# Fitting an antibody to a greasy, acidic patch on a nuclease

How do you bind a surface where oily side chains sit right beside charged ones? Covering hydrocarbon is usually favorable, but covering a carboxylate strips away water that the binder must replace with polar partners. This site, on a putative pre-16S rRNA nuclease from Verrucomicrobiales, poses that problem twice: a loop mixes aspartates with isoleucine and leucines, and a neighboring helix presents both nonpolar and acidic groups.

The target sequence: MSDWIKAMGMDYGAARIGLAVSDDIGLLAHPLETVSAADPDRAAGRIAELVRERKTEDLVVGLPLHMDGGEGDAVTAVRRFVERLRPLLPAGVRVHERDERHSTRDAMAKLHAAGRTTKNTRKIIDQAAAVEILQGWLDQRAGG

The starting binder, an antibody Fv: VH: EVQLVESGGGLVKPGGSLKLSCAASGFNFILYSMSWVRQTPEKRLEWVAMIQALINRTYYPDSVKGRFTISRDNAKNTLYLQMSSLRSEDTAMYYCARLKINAGFDYWGQGTLVTVSS VL: DIQMTQSPASQSASLGESVTITCLASQTIRRALAWYQQKPGKSPQLLIYAASNLLDGVPSRFSGSGSGTKFSFKISSLQAEDFVSYYCQQLYTIPTTFGGGTKLEIK

In silico complex, binder last:
């Protein structure tokens, strides 16, 4: 059994993909990177590279359900991207889907409350959403 | 060069309030979880608040929960600690600290002294 | 909450000697332990994280070991500047907690 938790969070979008990582003990999620999604193959390659470099064991992917819990085009797009990514991932990496119905909106509210004003706001929002997704997964694993 | 500079400490009566500030520079502040840690006159270290990067979840020990509020202003690169219902046992040097991924607090300010007495 | 019991509270030693400081956790913290040095009148400085990893720039005479509940911090070949205070901290659960400290004094 590993003494470490090596997890990555992903907030997929058609333009950009936000990424987060756990600390090695699984206490807090941290922002990692925003990847352009303009070229899906290049994006999948970059994410697979990060997974290898950080020795990620669990990839947690936000699932953008409708507020009533239904699935739409956004969910289909996420799953299509995950299927593009999956063959590039190291053997043994587990992919988890996580309900993110409030994640981006929560991240926007939290960033706004903290006084965000720079031109890089969109990249930060994408990473914040990924942090929310991953932190929720970490909390459930820790029983907290 | 990473710098953290606290201010706002002083003498306050029990039951009073005080707001501490920590000016951060030399790193991309918004990407880091930040914390307040205090050191009592007996030299004991006690963590008192943490705010998570980007999503701004806040965490407190029971000793200050409900009385202290950590917040940040990312546009001003400033961390805050609003303290209320202060007690004599809150007397301490208050440090601002940056959380290093997988480590501990890798940078600390010089501290600001809070004295709670009649 | 996880209590950290640090011992000894104070230790006398001579230049060139080695000392070991111990922290015991009230329950397992895996390897989520940090060690700090604090010089008089200064804030703490992180030396070791994840029980055994030295921060860049920390002299190699400092070392850390342990996992689970028992952790050790060792200074080999003590230098004059090492006679200051040391603290451990667990970062496994919130609230994160510190040991009571060890003051190292020159004999």
């Amino acid at each position: 059994m590993s003494d470490w938790i090596k997890a990555m969070g992903m907030d997929y979008g058609a333009a950009r993909i936000g990424l987060a990582v756990s600390d090695d003990i699984g206490l807090l999620a941290h922002p990692l990177e925003t990847v352009s999604a303009a070229d899906p193959d290049r994006a999948a390659g970059r994410i697979a590279e990060l997974v290898r470099e950080r020795k990620t064991e669990d990839l947690v992917v936000g699932l953008p359900l409708h507020m009533d819990g239904g699935e739409g085009d956004a969910v289909t797009a996420v799953r299509r991207f995950v299927e593009r990514l999956r063959p590039l991932l190291p053997a043994g990496v587990r992919v988890h889907e996580r309900d993110e119905r409030h994640s981006t909106r929560d991240a926007m509210a939290k960033l706004h409350a903290a006084g965000r004003t720079t031109k890089n706001t969109r990249k930060i929002i994408d990473q914040a959403a990924a942090v929310e997704i991953l932190q929720g997964w970490l909390d459930q694993r820790a029983g907290g | 060069e990473v710098q953290l500079v606290e201010s706002g400490g002083g003498l306050v009566k029990p039951g009073g309030s005080l707001k501490l500030s920590c000016a951060a520079s030399g790193f991309n502040f918004i990407l880091y979880s930040m914390s307040w840690v205090r050191q009592t006159p007996e030299k004991r270290l006690e963590w008192v608040a943490m705010i998570q990067a980007l999503i701004n979840r806040t965490y407190y020990p029971d000793s200050v929960k409900g009385r202290f509020t950590i917040s940040r202003d990312n546009a001003k690169n400033t961390l805050y600690l609003q303290m209320s219902s202060l007690r004599s046992e809150d007397t301490a040097m208050y440090y601002c600290a940056r959380l290093k991924i997988n480590a501990g607090f890798d940078y600390w300010g010089q501290g600001t002294l809070v004295t709670v007495s009649s | 909450d996880i209590q950290m019991t640090q011992s000894p509270a104070s230790q006398s030693a001579s230049l060139g000697e080695s000392v070991t400081i111990t922290c015991l956790a009230s329950q397992t913290i895996r390897r989520a332990l940090a060690w700090y040095q604090q010089k008089p009148g200064k804030s703490p400085q992180l030396l070791i994280y994840a029980a055994s990893n030295l921060l860049d720039g920390v002299p190699s005479r400092f070392s850390g070991s342990g996992s689970g509940t028992k952790f050790s911090f060792k200074i080999s070949s003590l230098q004059a500047e090492d006679f200051v205070s040391y603290y451990c901290q667990q970062l496994y659960t919130i609230p994160t907690t510190f040991g009571g400290g060890t003051k190292l004094e020159i004999k």

Binder residues carry H: for the heavy chain or L: for the light chain, while target residues have no prefix, so H30 is a target histidine. Numbering is sequential along each chain rather than following an antibody scheme. The structures, and every verdict on whether a mutation strengthens, weakens or maintains binding, come from computation rather than measurement. Each variant is built from and compared with the best design so far, called the parent sequence.

## 1. H:S33→W

Predicted affinity falls sharply with H:S33→W. The small serine in CDR-H1 only grazes L28, and with tryptophan there, the complex cannot be modelled with confidence. The large ring may simply not fit, but there are no reliable new contacts to confirm that.

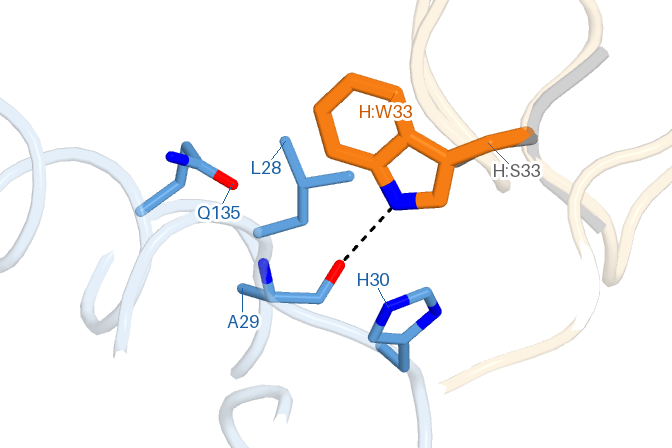
H:S33→W near L28, A29, H30 and Q135, with the old side chain in gray, the new one in orange and target residues in blue. The close-ups each come from a single predicted structure, whose polar contacts are dashed; the discussion ignores those that don't recur across predictions.

## 2. H:Q52→Y

H:Q52→Y is predicted to impair binding. This CDR-H2 glutamine lies against L28 and Q135, hydrogen bonding to Q135 and the backbone of A29. Tyrosine keeps the L28 and Q135 contacts but moves the backbone bond to L27.

New hydrogen bonds appear elsewhere, yet H:I30 loses I124, H:L31 loses P31 and H:L54 loses Q127. The larger side chain probably shifts the heavy chain out of its close fit.

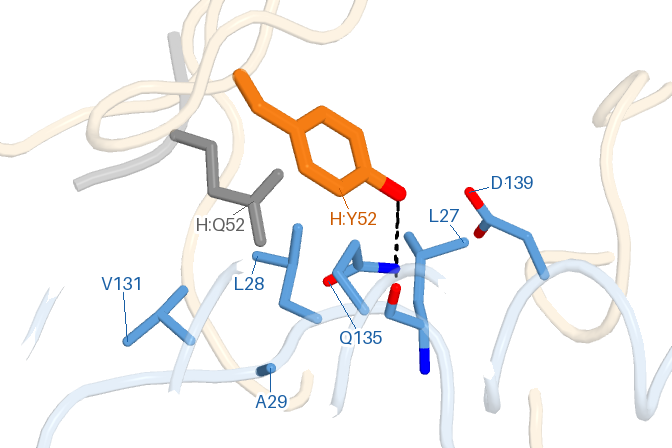
H:Q52→Y with target residues L27, L28, A29 and Q135.

## 3. H:A53→G

H:A53→G gives a poorer predicted binder. The CDR-H2 alanine brushes P31 and V131, whereas glycine makes no lasting contact. H:I30, H:L31 and H:L54 lose the same partners as in variant 2, although the latter two now meet I124. Removing the methyl group may loosen the loop that positions its neighbors.

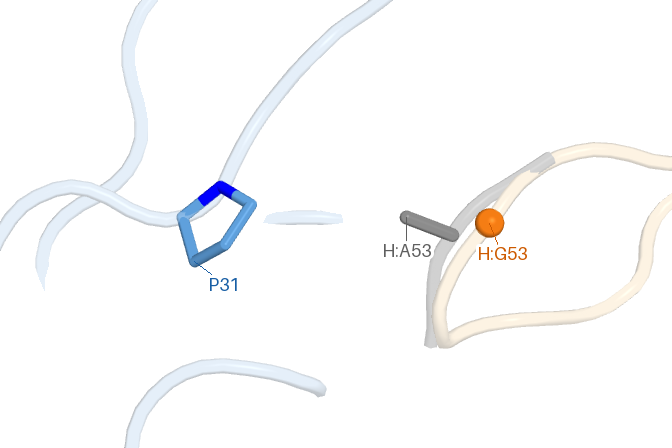
H:A53→G beside target residue P31.

## 4. L:I94→L

Predicted affinity rises with L:I94→L. Both isomers rest against L27 from CDR-L3, so the visible differences lie nearby: L:R30 gains contact with W4, and L:Y92 takes over from L:A32 against I25. Moving the side-chain branch away from the backbone plausibly lets the light chain settle better on this hydrophobic stretch. This variant becomes the parent sequence.

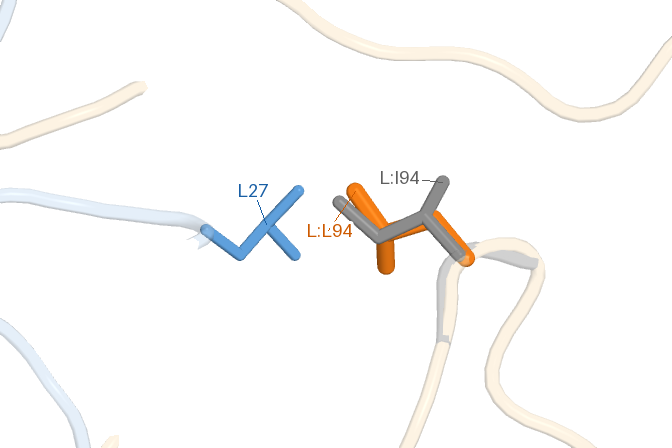
L:I94→L beside L27, with the old binder laid onto the new pose.

## 5. H:N102→F/L:R30→L

The pair H:N102→F/L:R30→L lowers predicted affinity. H:N102, in CDR-H3, sits against D23 and D24 and hydrogen bonds to both the backbone and side chain of D24. Phenylalanine covers the same aspartates without those bonds. In CDR-L1, leucine still touches D3 but gives up the arginine's salt bridge to it, along with the W4 contact. Either mutation could be responsible, since both put hydrocarbon against an acid.

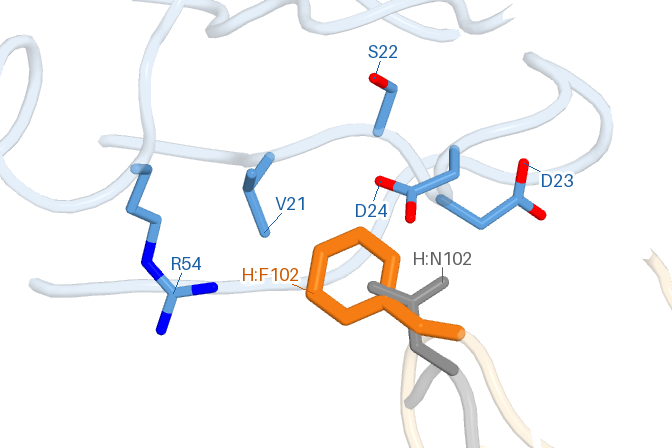
H:N102→F with target residues S22, D23, D24 and R54.

## 6. L:R30→P

L:R30→P leaves predicted affinity about the same, and the parent sequence keeps its arginine. Proline touches D3 but, like leucine, lacks the salt bridge and the W4 contact. Those interactions therefore seem dispensable, which points to H:N102→F as the likelier problem in variant 5.

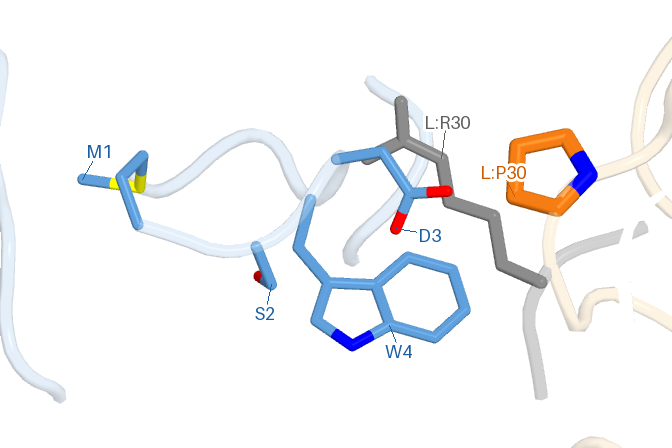
L:R30→P alongside target residues M1, S2, D3 and W4.

## 7. H:N56→D/H:N102→G

Binding is predicted to weaken with H:N56→D/H:N102→G. In CDR-H2, H:N56 only skims K110 and A114, and aspartate has no steady partner. Glycine at H:102 loses the hydrogen bonds to D24 and retains just a faint touch on D23, while L:R30 slips away from W4. The lost D24 bonds are the more obvious suspect, though the mutations are not separated here.

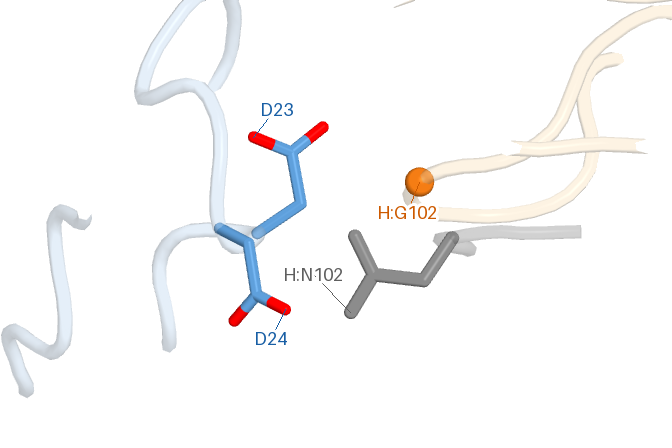
H:N102→G next to D23 and D24.

## 8. H:N102→K/L:R30→F

H:N102→K/L:R30→F is a poorer predicted binder. Lysine might seem a natural match for aspartates, but it merely leans on D24, forming no salt bridge and losing the asparagine's hydrogen bonds. Phenylalanine at L:30 keeps only the D3 contact, much as the tolerated proline does. This suggests that hydrogen-bond geometry matters more at H:102 than opposite charge.

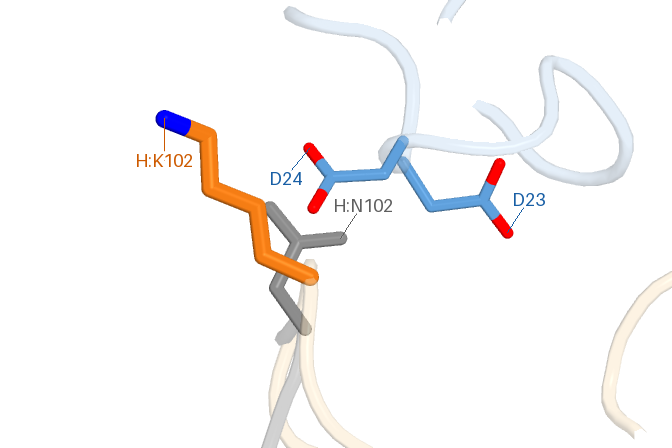
H:N102→K next to D23 and D24.

## 9. H:I30→V/H:A53→D/L:R30→L

Predicted affinity drops steeply with H:I30→V/H:A53→D/L:R30→L. In CDR-H1, isoleucine lies against R116 and I124, while the shorter valine scarcely reaches L111 and I124. Aspartate at H:53 exchanges alanine's contact with P31 for a hydrogen bond to the target's H30. Leucine at L:30 again loses W4 and the D3 salt bridge.

Putting a charge where a methyl group fits may cost more than the new bond repays, but no mutation can be blamed alone.

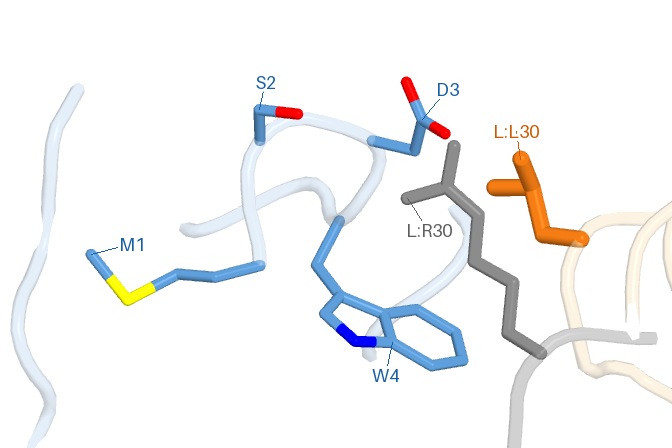
L:R30→L alongside target residues M1, S2, D3 and W4.

## 10. H:N56→D/L:L91→T/L:T93→S

H:N56→D/L:L91→T/L:T93→S is predicted to improve binding, and all three mutations enter the parent sequence. The contacts do not explain the gain. H:56 loses its glancing approach to K110 and A114, and both CDR-L3 positions just brush I25 before and after. Since H:N56→D is acceptable in this company, glycine looks more likely to be the liability in variant 7.

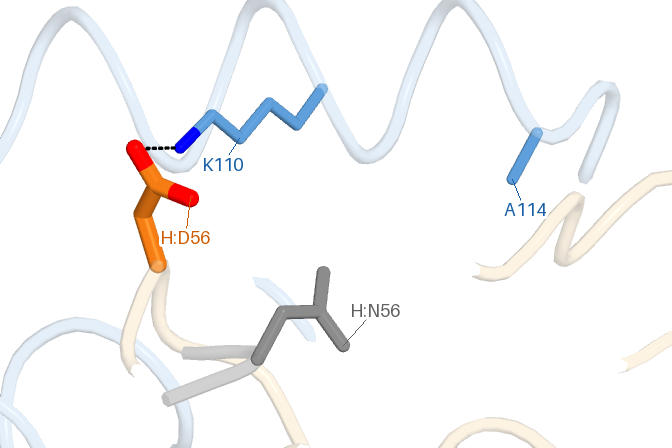
H:N56→D with target residues K110 and A114.

## 11. H:N102→S

On its own, H:N102→S lowers predicted affinity. Serine still touches D24 and bonds to its backbone, but no longer lies against D23. Farther away, H:I30 loses a contact with L111. With the position now isolated, a small polar group appears insufficient, probably because it lacks the reach of asparagine's amide.

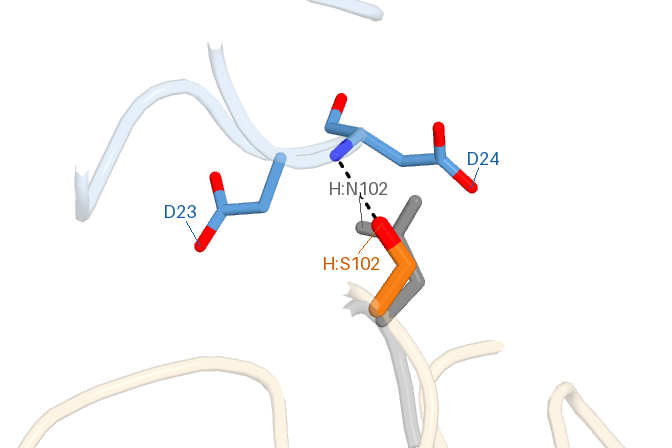
H:N102→S next to D23 and D24.

## 12. H:I30→E/L:P95→S

H:I30→E/L:P95→S makes a better predicted binder and becomes the parent sequence. Isoleucine at H:30 contacts L111 and I124. Glutamate keeps I124 and adds a salt bridge to R116, so its hydrocarbon stem and charged tip seem well matched to this spot.

Neither residue at L:95 touches the target steadily, but removing proline may relax CDR-L3. Its neighbor L:L94 gains contact with L28, as does H:M50, and H:A53 meets P31. Either mutation, or both, could account for the gain.

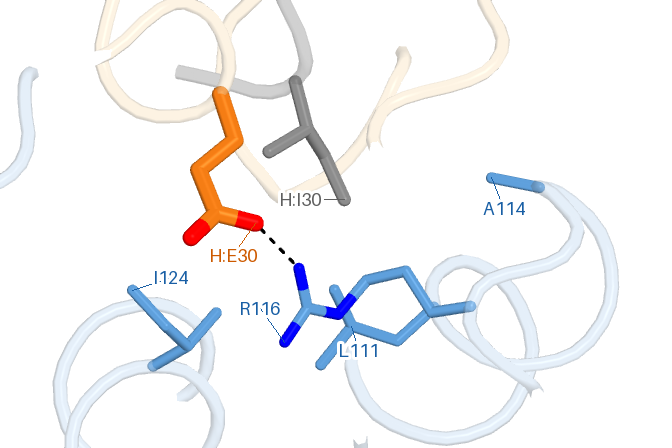
H:I30→E among L111, A114, R116 and I124.

## 13. H:L54→V/H:R57→Q

H:L54→V/H:R57→Q is predicted to impair binding severely. Leucine spans P31, Q127 and A128, and the shorter valine misses Q127. Glutamine abandons the arginine's salt bridges to E132 and D139 without finding another partner, and H:A53 also loses P31. Both mutations thin the contact between CDR-H2 and the helix. The lost charge pairing is a plausible major cost, though it is not tested alone.

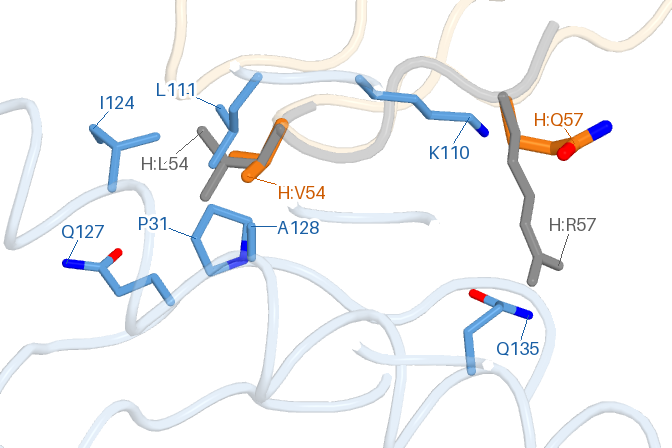
H:L54→V/H:R57→Q with target residues including P31, Q127, A128 and Q135.

## 14. H:D56→G/L:L94→M

Predicted affinity falls with H:D56→G/L:L94→M. The contacts offer no clear reason: H:56 has no steady partner either way, and methionine touches L27 and L28 just as leucine does. Both replacements are more flexible, which might make them costlier to hold in place.

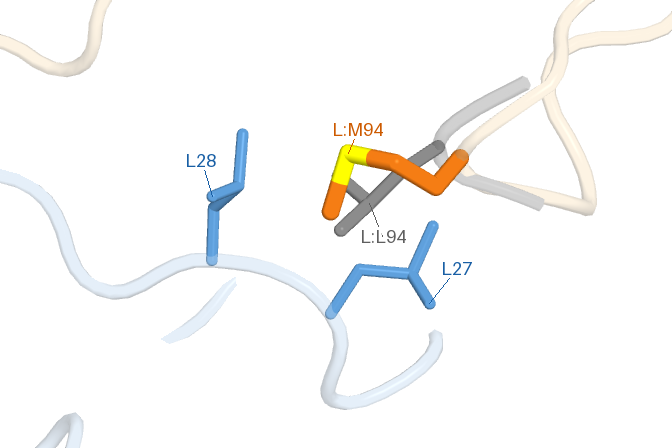
L:L94→M beside L27 and L28.

## 15. H:N102→D/L:Y92→L/L:L94→Y

The combination H:N102→D/L:Y92→L/L:L94→Y yields a poorer predicted binder. Aspartate keeps the bond to the D24 backbone and gains salt bridges to the target's K6 and R54. However, it loses D23 and puts a negative charge beside the D24 carboxylate, where asparagine offers a hydrogen bond.

Leucine at L:92 retains I25 and adds W4, while tyrosine at L:94 holds L28 but loses L27. Charge repulsion and the missing L27 contact may outweigh the gains, which include new hydrogen bonds from H:S33 and L:S93.

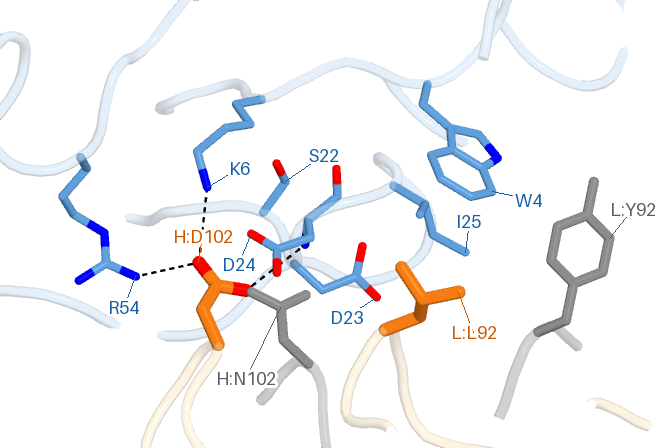
H:N102→D/L:Y92→L with target residues W4, K6, D23, D24, I25 and R54.

## 16. L:Y92→F/L:L94→G

L:Y92→F/L:L94→G is predicted to weaken binding. Phenylalanine preserves the tyrosine's contact with I25. Glycine, by contrast, hardly reaches L27 and leaves L28 altogether. Losing leucine's hydrophobic surface is the likelier cause, although the missing tyrosine hydroxyl cannot be ruled out.

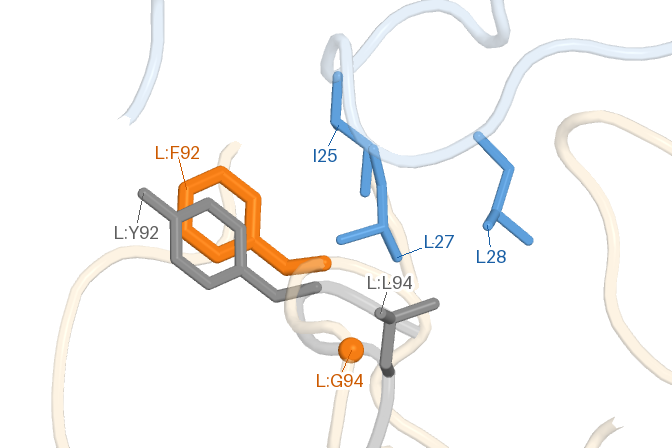
L:Y92→F/L:L94→G with I25, L27 and L28.

## What this target wants

The best design is variant 12, a far better predicted binder than the start. It carries H:I30→E/H:N56→D in the heavy chain and L:L91→T/L:T93→S/L:I94→L/L:P95→S in the light chain.

Its sequence: VH: EVQLVESGGGLVKPGGSLKLSCAASGFNFELYSMSWVRQTPEKRLEWVAMIQALIDRTYYPDSVKGRFTISRDNAKNTLYLQMSSLRSEDTAMYYCARLKINAGFDYWGQGTLVTVSS VL: DIQMTQSPASQSASLGESVTITCLASQTIRRALAWYQQKPGKSPQLLIYAASNLLDGVPSRFSGSGSGTKFSFKISSLQAEDFVSYYCQQTYSLSTTFGGGTKLEIK

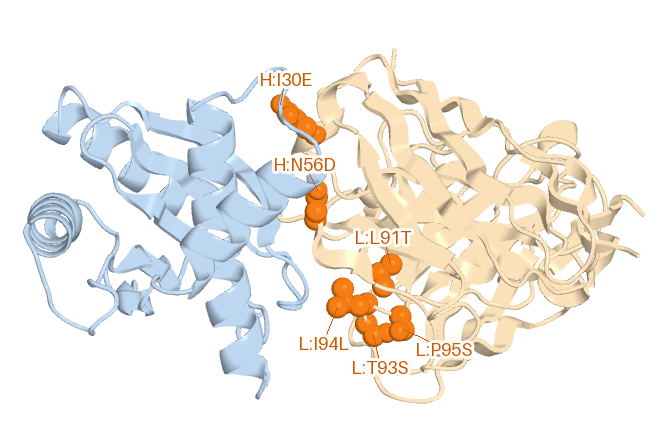
The final complex, with the target in pale blue, the binder in pale orange and side chains that differ from the start as orange spheres.

Along the target's hydrophobic loop, the predictions favor well-fitted nonpolar contact: L:Y92 on I25, H:M50 and H:Y59 on L28, and leucine at L:94 across L27 and L28. That leucine is the only improvement isolated as a single mutation. At the adjoining aspartates, H:I101 lies against D23 and H30, and the preferred partner for D24 is the neutral amide of H:N102. Every variant that replaces it has lower predicted affinity.

Around the helix, the predictions favor a snug CDR-H2, with H:Q52 bonding to A29 and Q135, a small H:A53 against P31, and aliphatic H:L54 and H:I55 on the helical face. Charges appear useful where they find a direct partner, as H:R57 does with E132 and D139, and H:E30 with R116. The salt bridge from L:R30 to D3 seems optional.

The predictions argue against tryptophan at H:33, tyrosine at H:52 and glycine at H:53. Less directly, they also disfavor an acid at H:53 or H:102, trimming H:L54 or L:L94, and removing the positive charge at H:57.